# Side-chain edits to a nanobody against an endodeoxyribonuclease

The target is an endodeoxyribonuclease: MILELKIETQLVNWNEIAKMCWSSDKNKYGRTKKRQQLFIKHEIRNQIDVENYFGANNTTVYYEWHTSTHLDLGNMTAGEKFLADSINELELWDDDRYIQEIKHKRVVDKENYVIVRIKGAKKK

The starting nanobody, numbered sequentially along its chain: QLQLVESGGGLVQAGGSLRLSCTASGSSGDMGWFRQGPGKEREFVAVIFKEDGETYYVDSVKGRFTISRDNAKNTLYLQMNSLKSEDTAVYYCAAVDERTFDFAYWGKGTRVTVSS

In silico complex, binder last:
Amino acid sequence: MILELKIETQLVNWNEIAKMCWSSDKNKYGRTKKRQQLFIKHEIRNQIDVENYFGANNTTVYYEWHTSTHLDLGNMTAGEKFLADSINELELWDDDRYIQEIKHKRVVDKENYVIVRIKGAKKK
Amino acid sequence: QLQLVESGGGLVQAGGSLRLSCTASGSSGDMGWFRQGPGKEREFVAVIFKEDGETYYVDSVKGRFTISRDNAKNTLYLQMNSLKSEDTAVYYCAAVDERTFDFAYWGKGTRVTVSS
């Protein structure tokens, strides 16, 4: 099974996370993460059904980052954690430790979004 | 169980204004508005976070719509100005369950029709 998800939620990059580490607000990172994941989970729910379940099967996860900017791929991959944790919270798999491969691709585009493709055997 | 009741929908001409209200049956966490146009998926419109009053809007409504809440009345508002035909939808009030941190409580919706 290949599950393809389009995520239009604008995700933090590593430069923004670094600024949160310098903030006097000790909860800023955690609050930002929860708020972004709230929207990520909403977007994923609109694109899945009961058959989209991997269980404890090994997966490959492909992240295709569409950007209208010159922001480099390494910086954009900060959002991977928020995406993976949102998938985990929605119980599309039993645990993200069964991810065997992660692939990242940068695509120049007019809009900013990420395509997430999860490849693996479906459970049940 | 938290219940949400929307009101204020109706027929309005393009360029007009409407104010939507949503009354919650009790204290709630973060709240927002979603909408579903004819033949479309339900989409995010606006959210207001309870802790600090931070707001987010979908780009298509920025500068035209304003979300607000009155915590004492357990009431959420959406002021909609400069309405366009593409704003025609059923508008849903939603609230976040603080245990799951997810939009878990939903109203039945109020219809907004924008005529040209």

Every structure here is computed, and every verdict on binding comes from prediction rather than measurement.

## Valine 96 to glutamate

The binder's Val96 rests against the target's Leu38, so what happens if it becomes glutamate? Predicted binding is greatly reduced, and the model cannot place the mutant reliably. A charge is probably costly to bury beside leucine. The starting design remains the parent, the one on which the next edit is made.

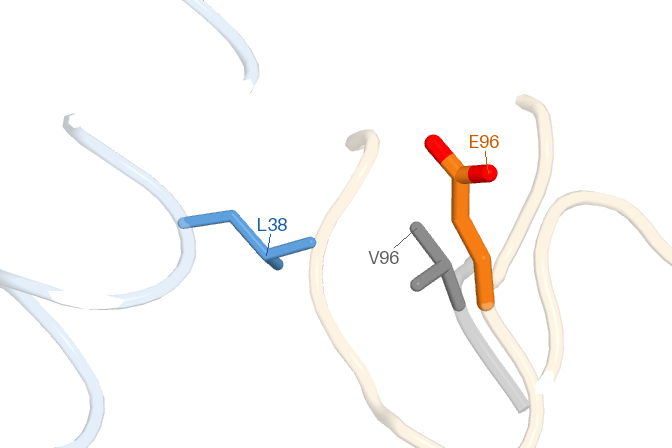
Valine 96 (gray) to glutamate (orange), overlaid on the parent's pose beside target Leu38 (blue). Dashes in these pictures mark polar contacts in a single prediction; a bond that most other predictions lack is treated as absent in the text.

## Valine 47 to isoleucine

What does isoleucine do in place of the binder's Val47, which touches target Phe39? Predicted binding is improved, and this mutant becomes the parent. Ile47 still meets Phe39, while binder Phe103 gains target His42 and binder Phe49 loses its contact with Phe39. The extra carbon may fill the space beside the ring more snugly.

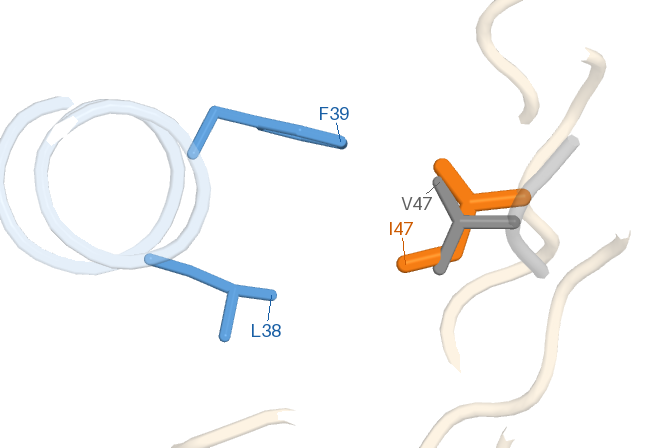
Valine 47 to isoleucine, with target Leu38 and Phe39.

## Phenylalanine 103 to glutamine

The binder's Phe103 now lies against target Leu38, Phe39 and His42. How does glutamine fare there? It brings a large predicted loss, with no dependable bound arrangement. A flexible, polar amide is probably a poor substitute for a broad hydrophobic ring.

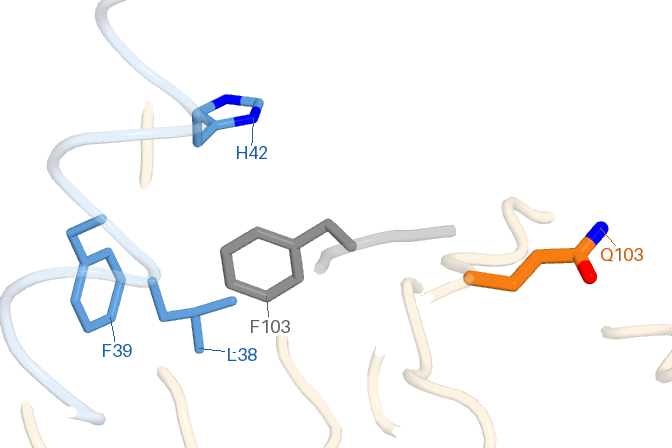
Phenylalanine 103 to glutamine on the parent's pose, with target Leu38, Phe39 and His42.

## Aspartate 52 to glutamine

In the parent, Asp52 forms salt bridges with target Arg31 and Arg35. What follows if it becomes glutamine? The mutant is far less likely to bind, by the model, and its placement is uncertain. Glutamine can form hydrogen bonds, but it lacks the negative charge that these arginines seem to favor.

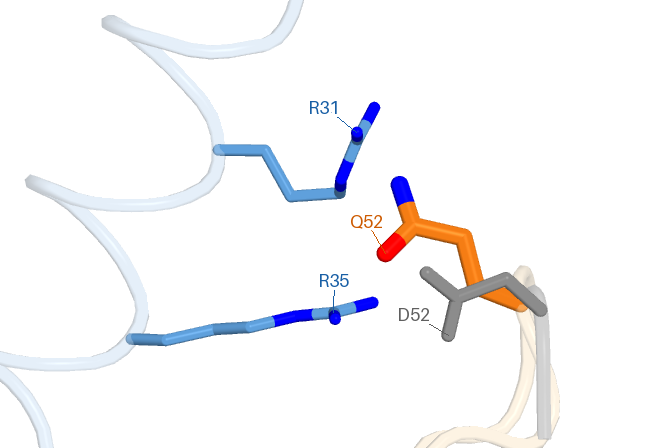
Aspartate 52 to glutamine on the parent's pose, with target Arg31 and Arg35.

## Phenylalanine 49 to glutamine

And what about glutamine for the binder's Phe49, which leans on target Arg35? Predicted binding falls sharply, and no trustworthy complex emerges. Arginine has a hydrocarbon stem and a flat, charged tip, both of which can lie against an aromatic ring. Glutamine may offer too little of that surface.

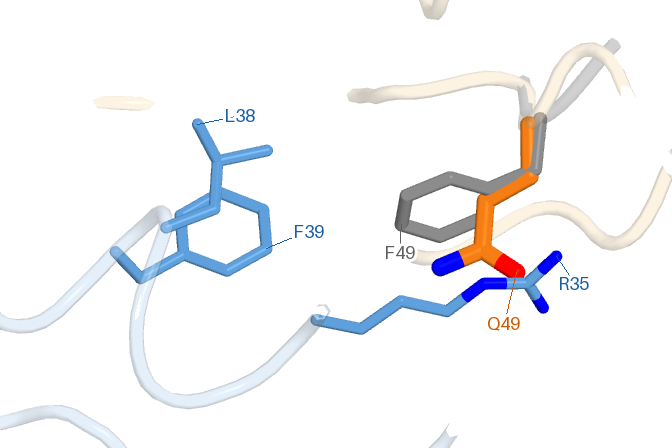
Phenylalanine 49 to glutamine on the parent's pose, with target Arg35, Leu38 and Phe39.

## Isoleucine 47 to phenylalanine

The binder's Ile47 sits against target Phe39. What if it becomes phenylalanine too? The predicted loss is large, so isoleucine stays. The new ring reaches target Leu38 as well as Phe39, and binder Tyr56 also comes against Phe39. These added contacts do not explain the loss, though the ring may be too bulky for a comfortable fit.

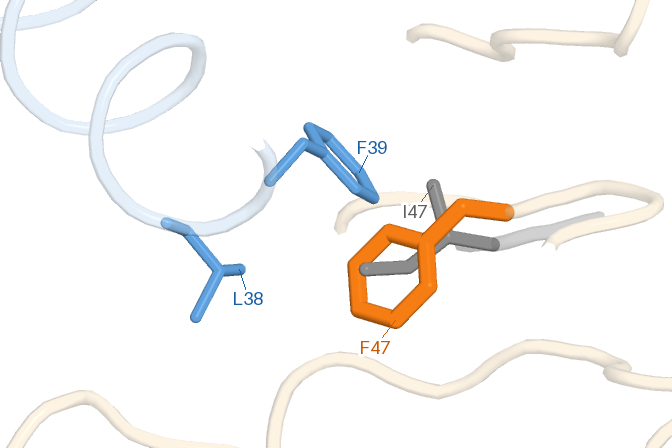
Isoleucine 47 to phenylalanine, with target Leu38 and Phe39.

## Phenylalanine 103 to isoleucine

How does isoleucine compare with the binder's Phe103 against target Leu38, Phe39 and His42? Predicted binding is much reduced, and the model finds no convincing way to seat the mutant. Isoleucine is hydrophobic too, which suggests that the ring's size or flatness matters.

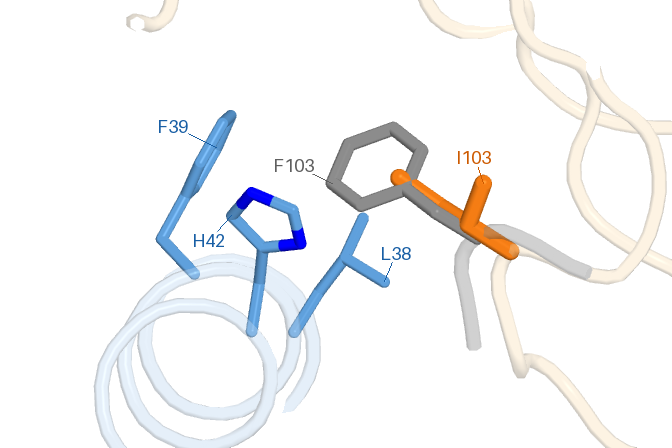
Phenylalanine 103 to isoleucine on the parent's pose, with target Leu38, Phe39 and His42.

## Aspartate 52 to alanine

What if the binder's Asp52, paired with target Arg31 and Arg35, is trimmed to alanine? A steep predicted loss follows, without a reliable complex. A methyl group cannot form salt bridges, so the missing carboxylate is the likely cause, as with glutamine.

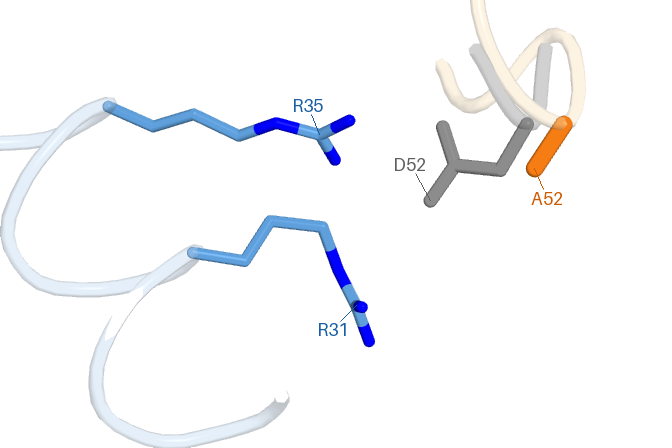
Aspartate 52 to alanine on the parent's pose, with target Arg31 and Arg35.

## Glutamate 54 to tryptophan

The binder's Glu54 also forms a salt bridge with target Arg35. What does tryptophan do here? Predicted binding is essentially unchanged, and the parent keeps glutamate. Trp54 only grazes Arg35, so this bridge appears dispensable, perhaps because binder Asp52 already pairs with the same arginine.

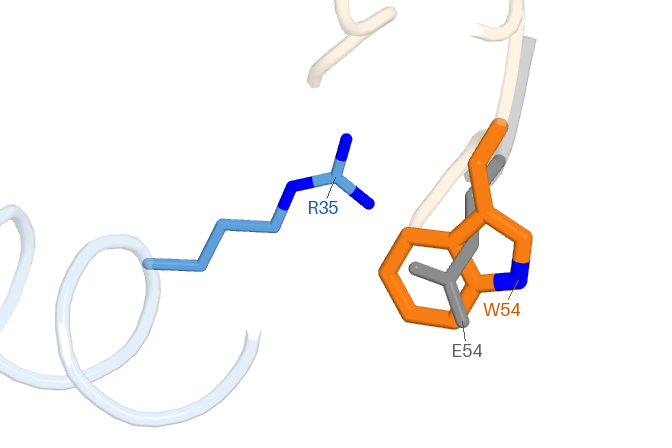
Glutamate 54 to tryptophan, with target Arg35.

## Aspartate 52 to tyrosine

How do target Arg31 and Arg35 respond when their partner, binder Asp52, becomes tyrosine? By the model, binding is far less likely, and the mutant has no well-defined position. An aromatic ring can stack with arginine, but here it apparently cannot replace a compact negative charge.

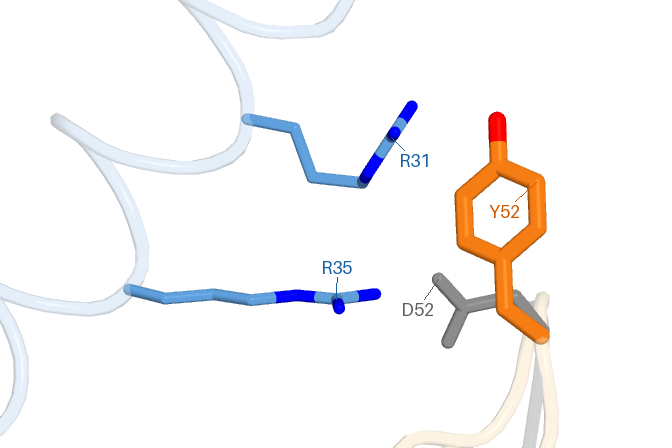
Aspartate 52 to tyrosine on the parent's pose, with target Arg31 and Arg35.

## Valine 96 to leucine

Suppose the binder's Val96, in contact with target Leu38, grows into leucine. What then? Predicted binding drops steeply, and the modelled complex is unreliable. Leucine and glutamate differ in polarity, but both are longer than valine and lack its branch next to the backbone, so shape may be the constraint.

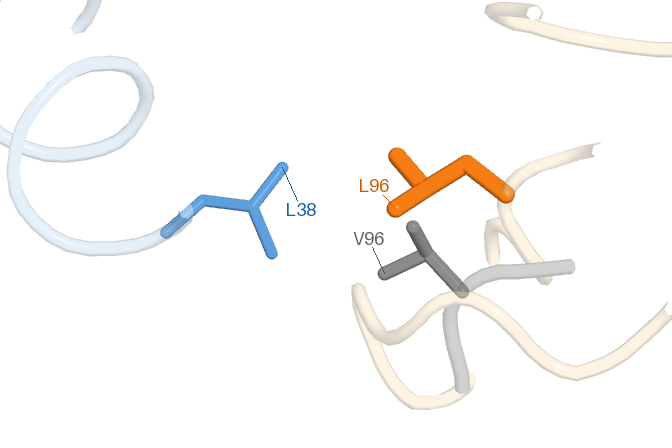
Valine 96 to leucine, with target Leu38.

## Phenylalanine 103 to valine

What happens with valine where the binder's Phe103 meets target Leu38, Phe39 and His42? The result is a large predicted loss, with no credible placement on the target. Valine is probably too short to span the patch that the ring covers.

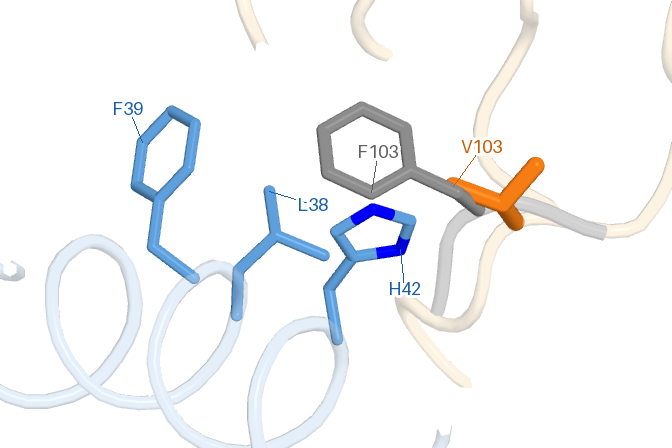
Phenylalanine 103 to valine on the parent's pose, with target Leu38, Phe39 and His42.

## Threonine 100 to aspartate

In the parent, Thr100 only brushes target Lys41. What does aspartate bring? Predicted binding is strongly reduced. Asp100 makes the same faint contact with no salt bridge, and binder Phe103 comes away from target Phe39 and His42. The edit may disturb the loop that positions that ring.

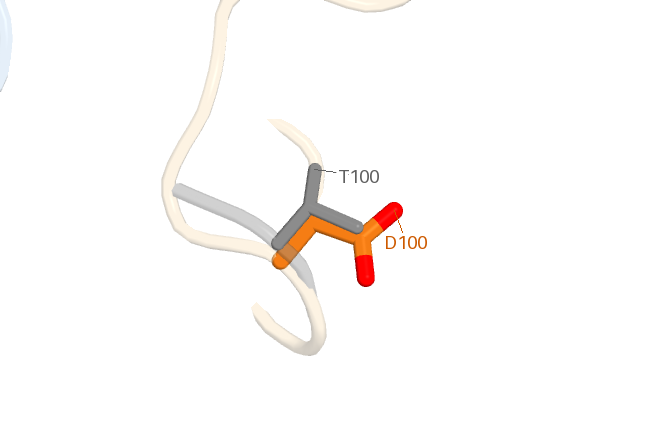
Threonine 100 to aspartate, with no target residue near enough to draw.

## Aspartate 102 to asparagine

The binder's Asp102 makes a salt bridge with target Arg45. How does its neutral counterpart, asparagine, compare? Predicted binding stays about level, and the edit is not carried forward. Asn102 lies against Arg45 and hydrogen-bonds to both it and target Lys41, which may make up for the lost charge.

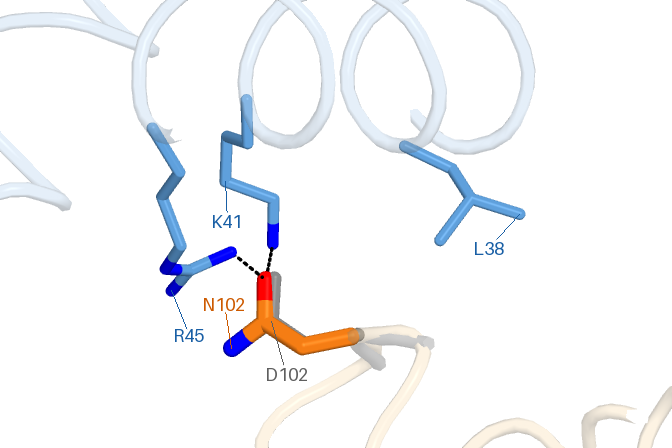
Aspartate 102 to asparagine, with target Leu38, Lys41 and Arg45.

## Glutamate 51 to glutamine

What comes of changing the binder's Glu51, in only glancing contact with target Arg31 and Arg35, to glutamine? The model finds the mutant much less likely to bind and cannot position it with confidence. Direct contacts do not account for this, although longer-range attraction to the arginines could play a part.

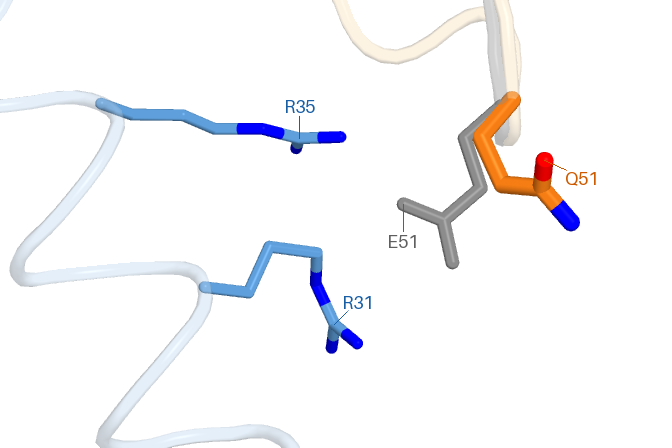
Glutamate 51 to glutamine on the parent's pose, with target Arg31 and Arg35.

## Aspartate 102 to glutamate

What if the binder's Asp102, bridged to target Arg45, is lengthened to glutamate? There is a predicted gain, and the mutant becomes the parent, with Ile47 retained. Glu102 keeps the salt bridge and also rests against target Lys41. Its extra methylene probably supplies the reach to do both.

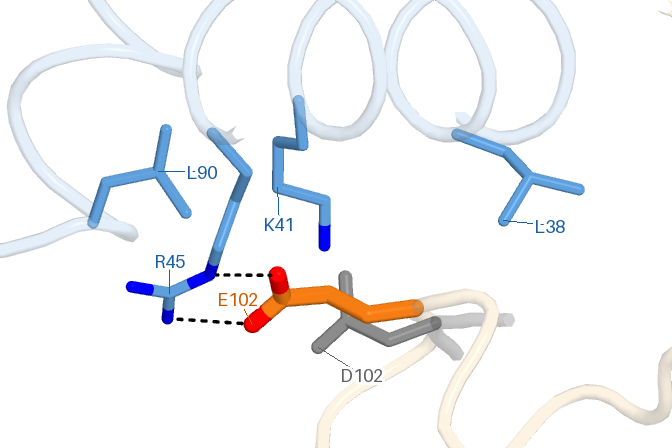
Aspartate 102 to glutamate, with target Leu38, Lys41, Arg45 and Leu90.

## Phenylalanine 103 to leucine

In this parent, Phe103 still covers target Leu38, Phe39 and His42. How does leucine fare in its place? Predicted binding is greatly reduced, leaving the bound arrangement in doubt. Taken with glutamine, isoleucine and valine, this suggests that the patch calls for a large, flat ring.

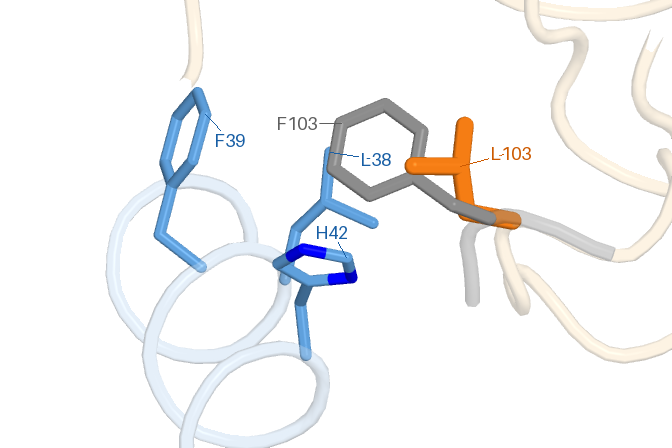
Phenylalanine 103 to leucine on the parent's pose, with target Leu38, Phe39 and His42.

## Phenylalanine 101 to asparagine

The binder's Phe101 lies against target Lys34 and Leu38, and its backbone hydrogen-bonds to target Lys41. What does asparagine do here? By the model, this mutant is more likely to bind, and the edit is kept. Asn101 preserves those contacts and adds a hydrogen bond to the backbone of Lys34. That bond may explain the gain, and a polar amide may suit a site near lysines.

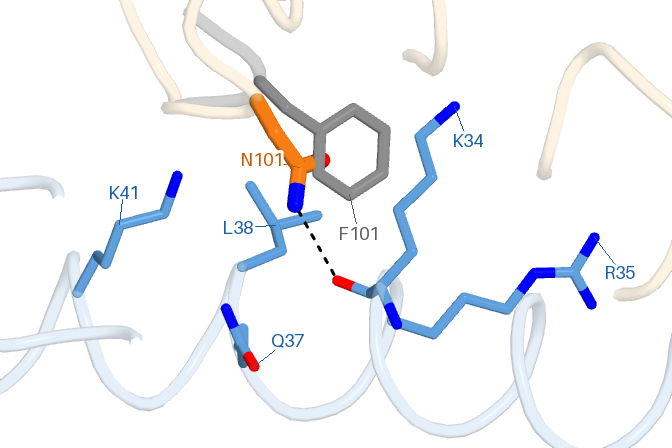
Phenylalanine 101 to asparagine, with target Lys34, Arg35, Gln37, Leu38 and Lys41.

## What does this target want from a binder?

The best design overall combines valine 47 to isoleucine, aspartate 102 to glutamate and phenylalanine 101 to asparagine. Its predicted binding is greatly improved over the start, and its interface is modelled with confidence.

Its sequence is: QLQLVESGGGLVQAGGSLRLSCTASGSSGDMGWFRQGPGKEREFVAIIFKEDGETYYVDSVKGRFTISRDNAKNTLYLQMNSLKSEDTAVYYCAAVDERTNEFAYWGKGTRVTVSS

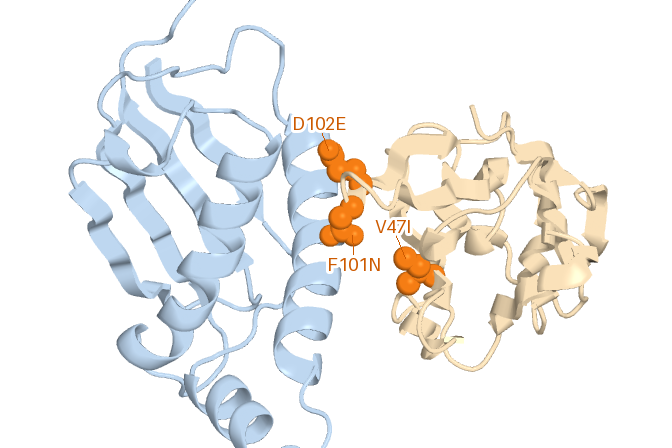
The final complex, with the target pale blue, the binder pale orange and the side chains that differ from the start as orange spheres.

The predictions favor a close hydrophobic fit around Leu38, Phe39 and His42 on the target's helical surface. On the binder, that means phenylalanine at 103, compact valine at 96 and medium-sized isoleucine at 47. Binder Phe34, Phe44 and Trp106 also touch this patch, though no mutant tests them.

Against the target's basic residues, the predictions favor well-placed acidic and polar groups. Binder Asp52 pairs with target Arg31 and Arg35, with binder Glu51 nearby and the ring of binder Phe49 against Arg35. Glutamate at binder position 102 reaches target Lys41 and Arg45, and asparagine at 101 bonds to the backbone of target Lys34. Binder position 54 appears more permissive, since it tolerates tryptophan.

By the model, the binder edits to avoid are removing the charge at 51 or 52, giving up the ring at 49 or 103, lengthening the side chain at 96, and placing phenylalanine at 47 or aspartate at 100.